# Mutating a nanobody against a bacterial PemK/MazF toxin

The starting design is a nanobody modelled against a type II toxin-antitoxin system toxin of the PemK/MazF family.

Target: MITFNKGDVILIPFPFTDLSATKQRPAVIISSDQFNNNHKDIIVMAITSQVPSQIPEDEYLLSSADMKTSGLPRKSVIKLGKVVTMNQSLIIKKLGKIPNNTVTSILNQFNVSIVRHQPVP

Starting nanobody: QVQLQESGGGLVQAGGSLRLSCAASAANFDDLGMGWYRQAPGKERAAAAAAFTSSITRAADSVKGRFTISRDNAKNTVYLQMNSLKPEDTAVYYCAAESVSDYDYLYWGQGTQVTVSS

Here is the predicted structure of the unmutated complex.
């Protein structure tokens, strides 16, 4: 039996559509272990290998240290605006994990850049 | 690199059954999202079913309860069991595979014809 924790990098199916039934994408679990244990759903942020030349404020570039434990095959960014609630039973597999301090940084950037959008002084 | 070969298509009367097979040549078959798409004459290609594991599967509403997708990772093969076939199920059926390592790379078979006569 596999348990899923905050910071886990997981593989999930994309929504089933007429054009796309087979897509699977990596994501990072951002919901707390207590939330995950008390609900059928988890909350995740999407991950992509489409890394822009300049990283926008709504993306987070995974460092070499982050990548080392993540199980991701290529340099990747977390899309902070692609927050998804999904049923845990749809997790295809765990790829790896990112460090807890990186998850904290991701959530701080999400709060500052997306939720509050506070201007630079 | 992934290569896909469908088999099992043919002509069948309405109410009948067919089983499609798709053999994949892939080093990492277990990591692939596998599926079946179909294209009826004059229509756009549409997803019929997908299997990510032996237990995580999806089916279009139009075939739910009639079509069952399954996969055998030991044989690098995915199956589509089609029951209670209707003339509107007439289409070319394509096996598809999507790799995690490429994120956006999608592989297609050549297709197999299914014709359901009334």
């Amino acid at each position: 039996m596999i348990t899923f924790n905050k910071g886990d990098v997981i593989l999930i199916p994309f929504p089933f559509t007429d054009l796309s039934a087979t897509k699977q994408r990596p994501a990072v679990i951002i919901s707390s272990d207590q939330f995950n244990n008390n609900h059928k759903d988890i909350i995740v942020m999407a991950i992509t290998s489409q890394v822009p030349s300049q990283i926008p404020e709504d993306e987070y570039l995974l460092s070499s240290a982050d990548m080392k434990t993540s199980g991701l095959p290529r340099k990747s960014v977390i899309k902070l605006g692609k927050v998804v609630t999904m049923n845990q039973s749809l997790i295809i597999k765990k790829l790896g994990k990112i460090p807890n301090n990186t998850v904290t940084s991701i959530l701080n950037q999400f709060n500052v850049s997306i939720v509050r959008h506070q201007p630079v002084p | 690199q992934v290569q896909l070969q469908e088999s099992g298509g043919g002509l069948v009367q309405a109410g009948g059954s067919l089983r499609l097979s798709c053999a994949a040549s892939a080093a990492n078959f277990d990591d692939l999202g596998m599926g079946w798409y179909r294209q009826a004459p004059g229509k756009e290609r549409a997803a019929a079913a997908a299997a990510f594991t032996s237990s995580i599967t999806r089916a279009a509403d139009s075939v739910k309860g009639r079509f069952t997708i399954s996969r055998d990772n030991a044989k690098n093969t995915v199956y589509l069991q089609m029951n209670s076939l209707k003339p509107e199920d007439t289409a070319v059926y394509y096996c598809a595979a999507e790799s995690v390592s490429d994120y956006d790379y999608l592989y297609w078979g050549q297709g197999t014809q299914v014709t359901v006569s009334s």

Every structure and outcome here is a computed prediction, not an assay result. Numbering runs sequentially along each chain, and residues are the nanobody's unless assigned to the target.

Framework residues Tyr37 and Ala47 meet the target loop spanning Phe16 to Ala21. In CDR1, Asp31 forms a salt bridge with target Lys93. CDR2 lays Phe52 and Ile56 over a largely nonpolar target patch of Pro13, Leu90 and Ile92. In CDR3, Glu98 hydrogen-bonds to target Thr22, and Tyr103 reaches target Pro26 and Ser76.

Each mutant is made from, and compared with, the best design so far.

## Mutant 1

What comes of changing isoleucine 56 to valine and tyrosine 103 to tryptophan?

Prediction: It ranks about the same and is not kept. Val56 retains target Leu90 but loses Ile92. Trp103 only grazes target Arg74, giving up tyrosine's packing and hydrogen bond, which suggests those contacts are dispensable.

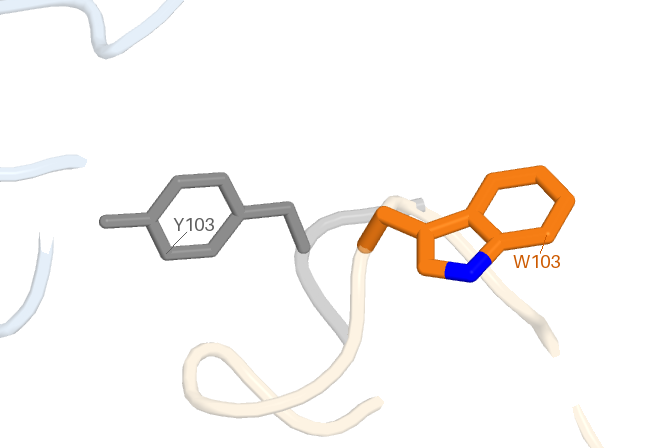
Tyrosine 103 to tryptophan, old binder overlaid on the new pose, with the old side chain gray, the new orange, and no target residue (blue elsewhere) near enough to draw. Each close-up shows one of several predicted models, with close polar atoms joined by dashes; the text follows the consensus of the predictions, so the two can differ.

## Mutant 2

What about glutamate 98 to arginine, aspartate 102 to isoleucine and tyrosine 103 to phenylalanine?

Prediction: It ranks far worse, with no reliable binding pose. Glu98 lay against target Lys23, which arginine might repel, though any of the mutations could be responsible.

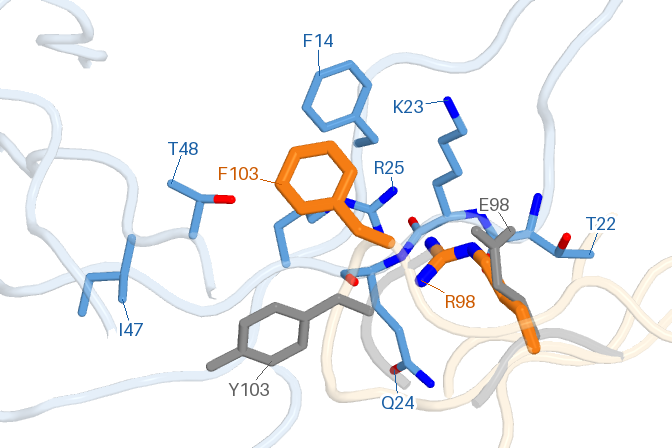
Arg98 and Phe103 overlaid on the earlier pose, near target Thr22, Lys23 and Thr48.

## Mutant 3

How do alanine 50 to threonine and leucine 106 to tyrosine fare?

Prediction: Binding is predicted to diminish sharply, and placement becomes uncertain. Ala50 nestled against target Ala21 and Thr22, while Leu106 brushed Thr22. Either larger side chain may crowd this loop.

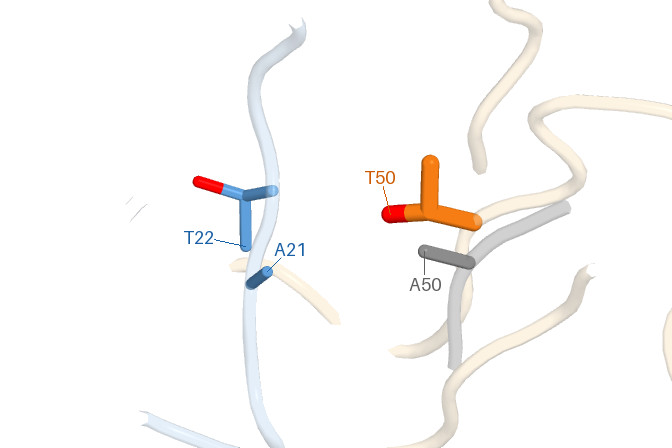
Alanine 50 to threonine, beside target Ala21 and Thr22.

## Mutant 4

What follows from serine 54 to glutamate and tyrosine 103 to proline?

Prediction: This mutant ranks better, and both mutations carry forward. Position 54 has no lasting target contact before or after. Pro103 trades tyrosine's contacts for packing against target Arg74, and backbone hydrogen bonds to target Gln24 and Arg74 disappear. The contacts don't explain the gain, though proline may stiffen CDR3.

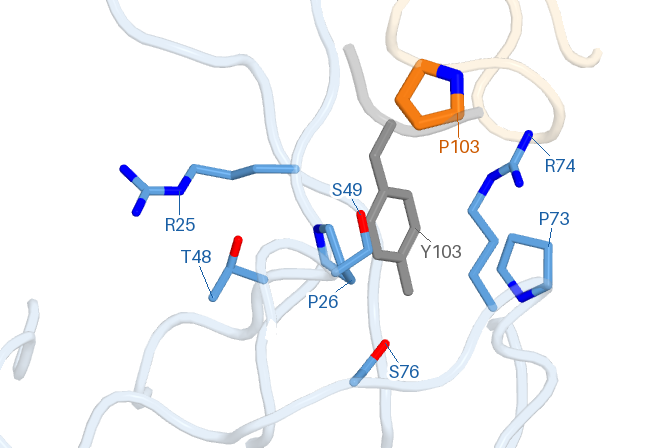
Tyrosine 103 to proline, with target Pro26, Arg74 and Ser76.

## Mutant 5

What of alanine 50 to tyrosine, threonine 53 to tyrosine and arginine 58 to threonine?

Prediction: It is a much poorer predicted binder, without a dependable pose. Aromatic rings may not fit where Ala50 met target Thr22 and Thr53 met target Ile92. Threonine may also fall short of target Phe16, which Arg58 covered.

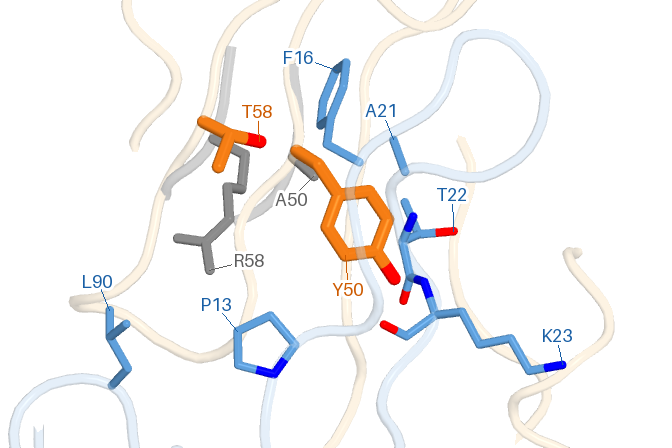
Tyr50 and Thr58 overlaid on the earlier pose, near target Phe16, Ala21 and Thr22.

## Mutant 6

What does alanine 97 to serine do alone?

Prediction: It is predicted to bind worse. Neither residue holds a target contact, yet Pro103 leaves target Arg74. The added hydroxyl may shift CDR3 from its base.

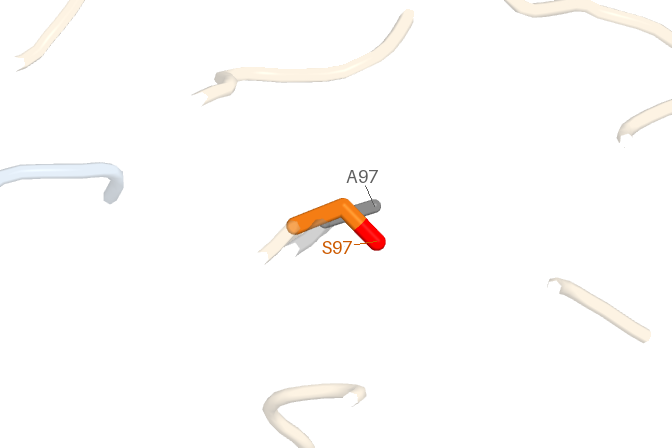
Alanine 97 to serine, with no target residue near enough to draw.

## Mutant 7

How does isoleucine 56 to valine combine with leucine 106 to tyrosine?

Prediction: The pair ranks far worse and cannot be placed reliably. Val56, facing target Leu90, was tolerated in mutant 1, so suspicion falls on the bulky Tyr106 near target Thr22.

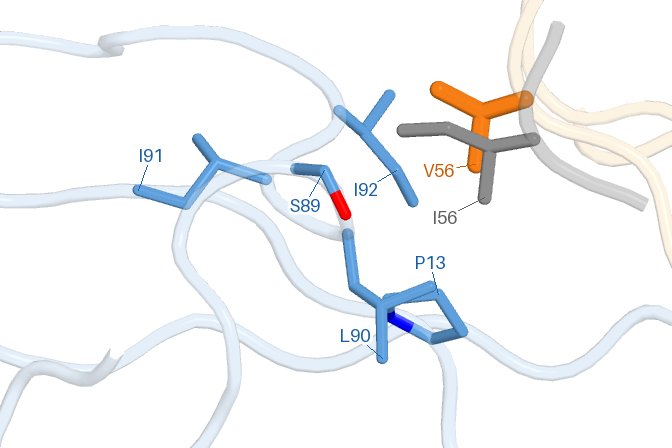
Isoleucine 56 to valine, beside target Leu90 and Ile92.

## Mutant 8

What about glycine 35 to aspartate, valine 100 to isoleucine and leucine 106 to glutamine?

Prediction: These are predicted to impair binding severely, leaving the pose unresolved. Gly35 and Leu106 skimmed target Thr22, and Val100 touched target Leu11. Added charge, bulk or polarity could each be the cause.

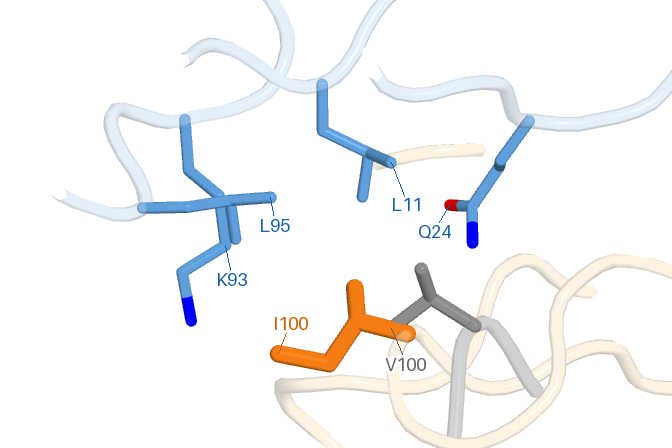
Valine 100 to isoleucine, near target Leu11 and Gln24.

## Mutant 9

What happens with leucine 106 to tryptophan alone?

Prediction: It ranks far worse, and no convincing complex emerges. Leucine made only glancing contact with target Thr22, so the large, rigid ring probably crowds the interface or distorts CDR3.

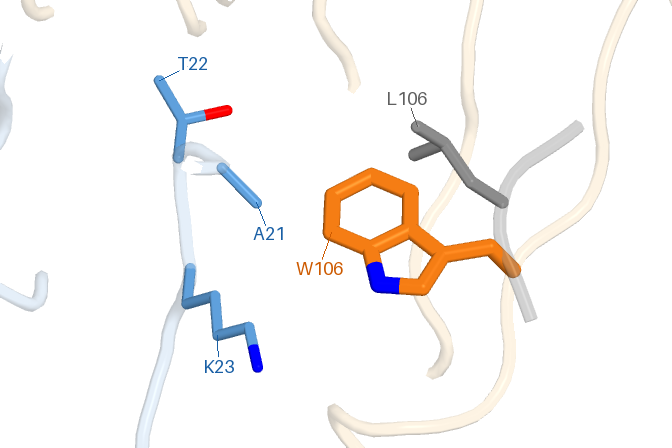
Leucine 106 to tryptophan, near target Ala21, Thr22 and Lys23.

## Mutant 10

How do glycine 33 to arginine, valine 100 to leucine and proline 103 to leucine fare?

Prediction: The mutant is predicted to bind much worse, its orientation uncertain. Gly33 lay close to target Thr22 and Gln24, perhaps leaving arginine no room. The leucines might also disturb packing with target Leu11 and Arg74.

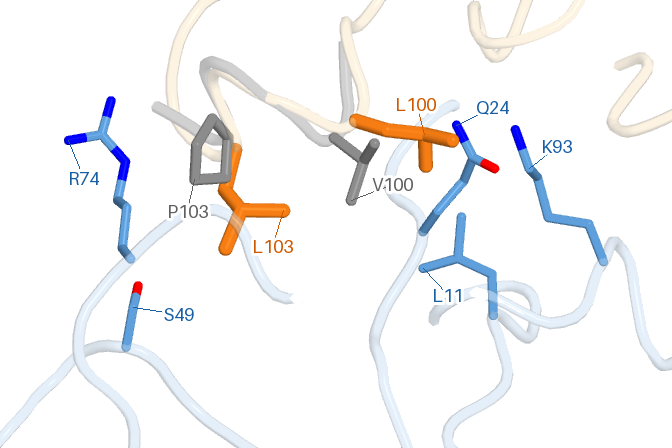
Leu100 and Leu103 overlaid on the earlier pose, near target Leu11 and Arg74.

## Mutant 11

What follows from aspartate 31 to threonine, glycine 33 to serine and leucine 106 to proline?

Prediction: Predicted binding diminishes greatly, with no trustworthy pose. Neutral threonine cannot keep the salt bridge to target Lys93, while the other mutations could reshape the backbone near target Thr22.

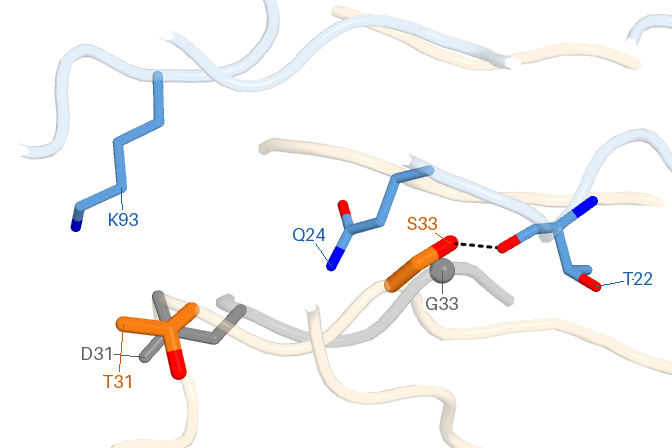
Aspartate 31 to threonine and glycine 33 to serine, with target Thr22, Gln24 and Lys93.

## Mutant 12

What of isoleucine 56 to valine, glutamate 98 to glutamine and leucine 106 to glutamate?

Prediction: This combination ranks far worse and finds no clear placement. Gln98 removes a charge beside target Lys23, and Glu106 adds one at a nonpolar position near target Thr22. Their effects cannot be separated.

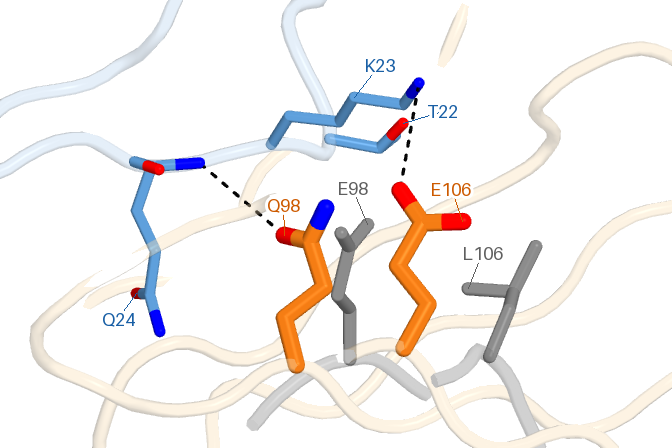
Glutamate 98 to glutamine and leucine 106 to glutamate, near target Thr22, Lys23 and Gln24.

## Mutant 13

What comes of isoleucine 56 to tryptophan with proline 103 to arginine?

Prediction: It is a far poorer predicted binder, lacking a credible pose. Tryptophan may overfill the space beside target Leu90 and Ile92, or arginine may repel target Arg74.

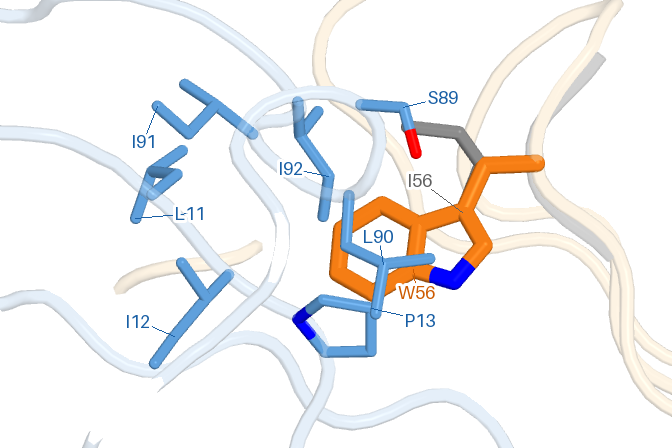
Trp56 overlaid on the earlier pose, near target Pro13, Leu90 and Ile92.

## Mutant 14

How do isoleucine 56 to valine, glutamate 98 to threonine and tyrosine 105 to arginine fare?

Prediction: Together they are predicted to improve binding, and all carry forward. Val56 keeps target Leu90 and Ile92. Thr98 preserves the hydrogen bond to target Thr22 and the packing against Lys23, but loses the bond to that lysine's backbone. Position 105 stays without a lasting contact. Tyr37 takes over contact with target Asp18 from Ala46 and Ala47. No single mutation can be credited.

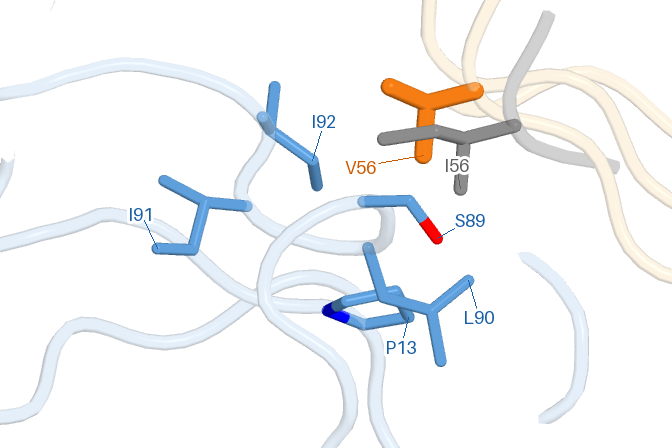
Isoleucine 56 to valine, with target Pro13, Leu90 and Ile92.

## Mutant 15

What about glycine 33 to leucine and valine 100 to lysine?

Prediction: It ranks far worse, and the pose is doubtful. Leucine may crowd target Thr22 and Gln24, while lysine puts a long, charged chain where Val100 rested against Gln24.

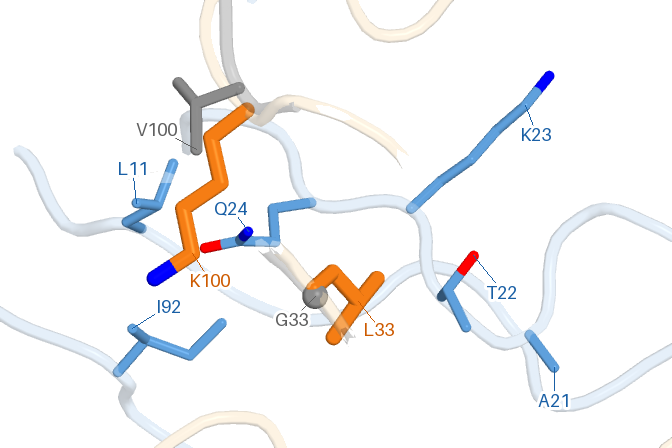
Leu33 and Lys100 overlaid on the earlier pose, near target Leu11, Thr22 and Gln24.

## Mutant 16

What does leucine 106 to methionine do alone?

Prediction: It is predicted to boost binding and is kept. Leu106 had come to rest against target Leu19, whereas methionine just brushes target Thr22. The contacts don't explain the gain, but a flexible, nonpolar chain may fit where rigid or polar ones do not.

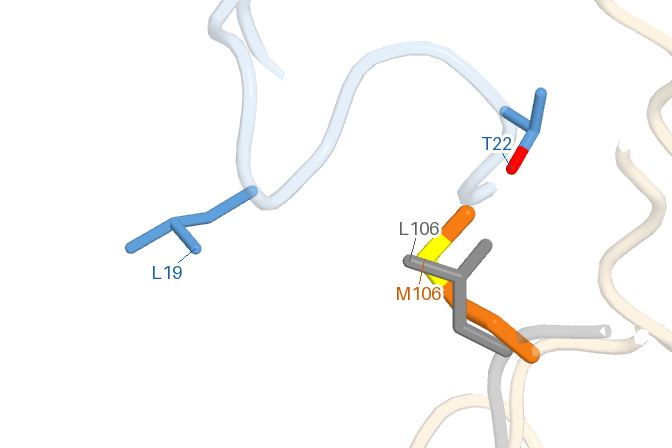
Leucine 106 to methionine, near target Leu19 and Thr22.

## What the target wants

Mutant 16 is the best overall, ranking far better than the start, with a confidently modelled interface. It carries Glu54, Val56, Thr98, Pro103, Arg105 and Met106.

Final nanobody: QVQLQESGGGLVQAGGSLRLSCAASAANFDDLGMGWYRQAPGKERAAAAAAFTESVTRAADSVKGRFTISRDNAKNTVYLQMNSLKPEDTAVYYCAATSVSDPDRMYWGQGTQVTVSS

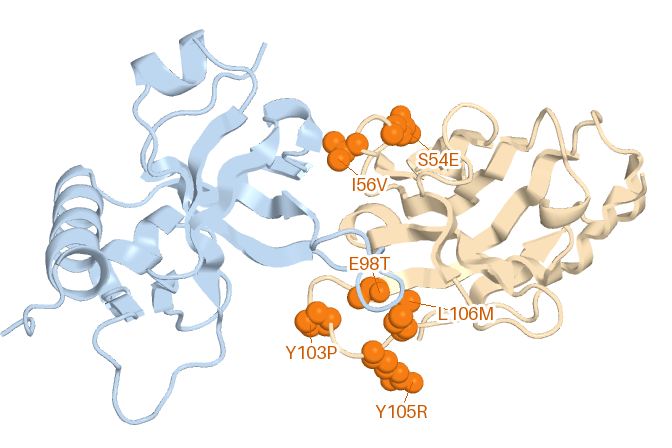
The final complex, target pale blue and nanobody pale orange, with side chains that differ from the start as orange spheres.

The predictions favor nonpolar cover for the target's Pro13, Leu90 and Ile92, supplied by Phe52 and a compact Val56, with Val100 against target Leu11. Acidic Asp31 and Asp104 pair with target Lys93 and Lys23, and position 98 offers a hydrogen bond to target Thr22. Tyr37, Ala47 and Arg58 hold the target loop from Phe14 to Asp18.

They also favor keeping Ala97 and a flexible, nonpolar side chain at 106, avoiding aromatic rings there. Enlarging Gly33, Gly35, Ala50 or Val100 looks risky, although these were changed only alongside other mutations.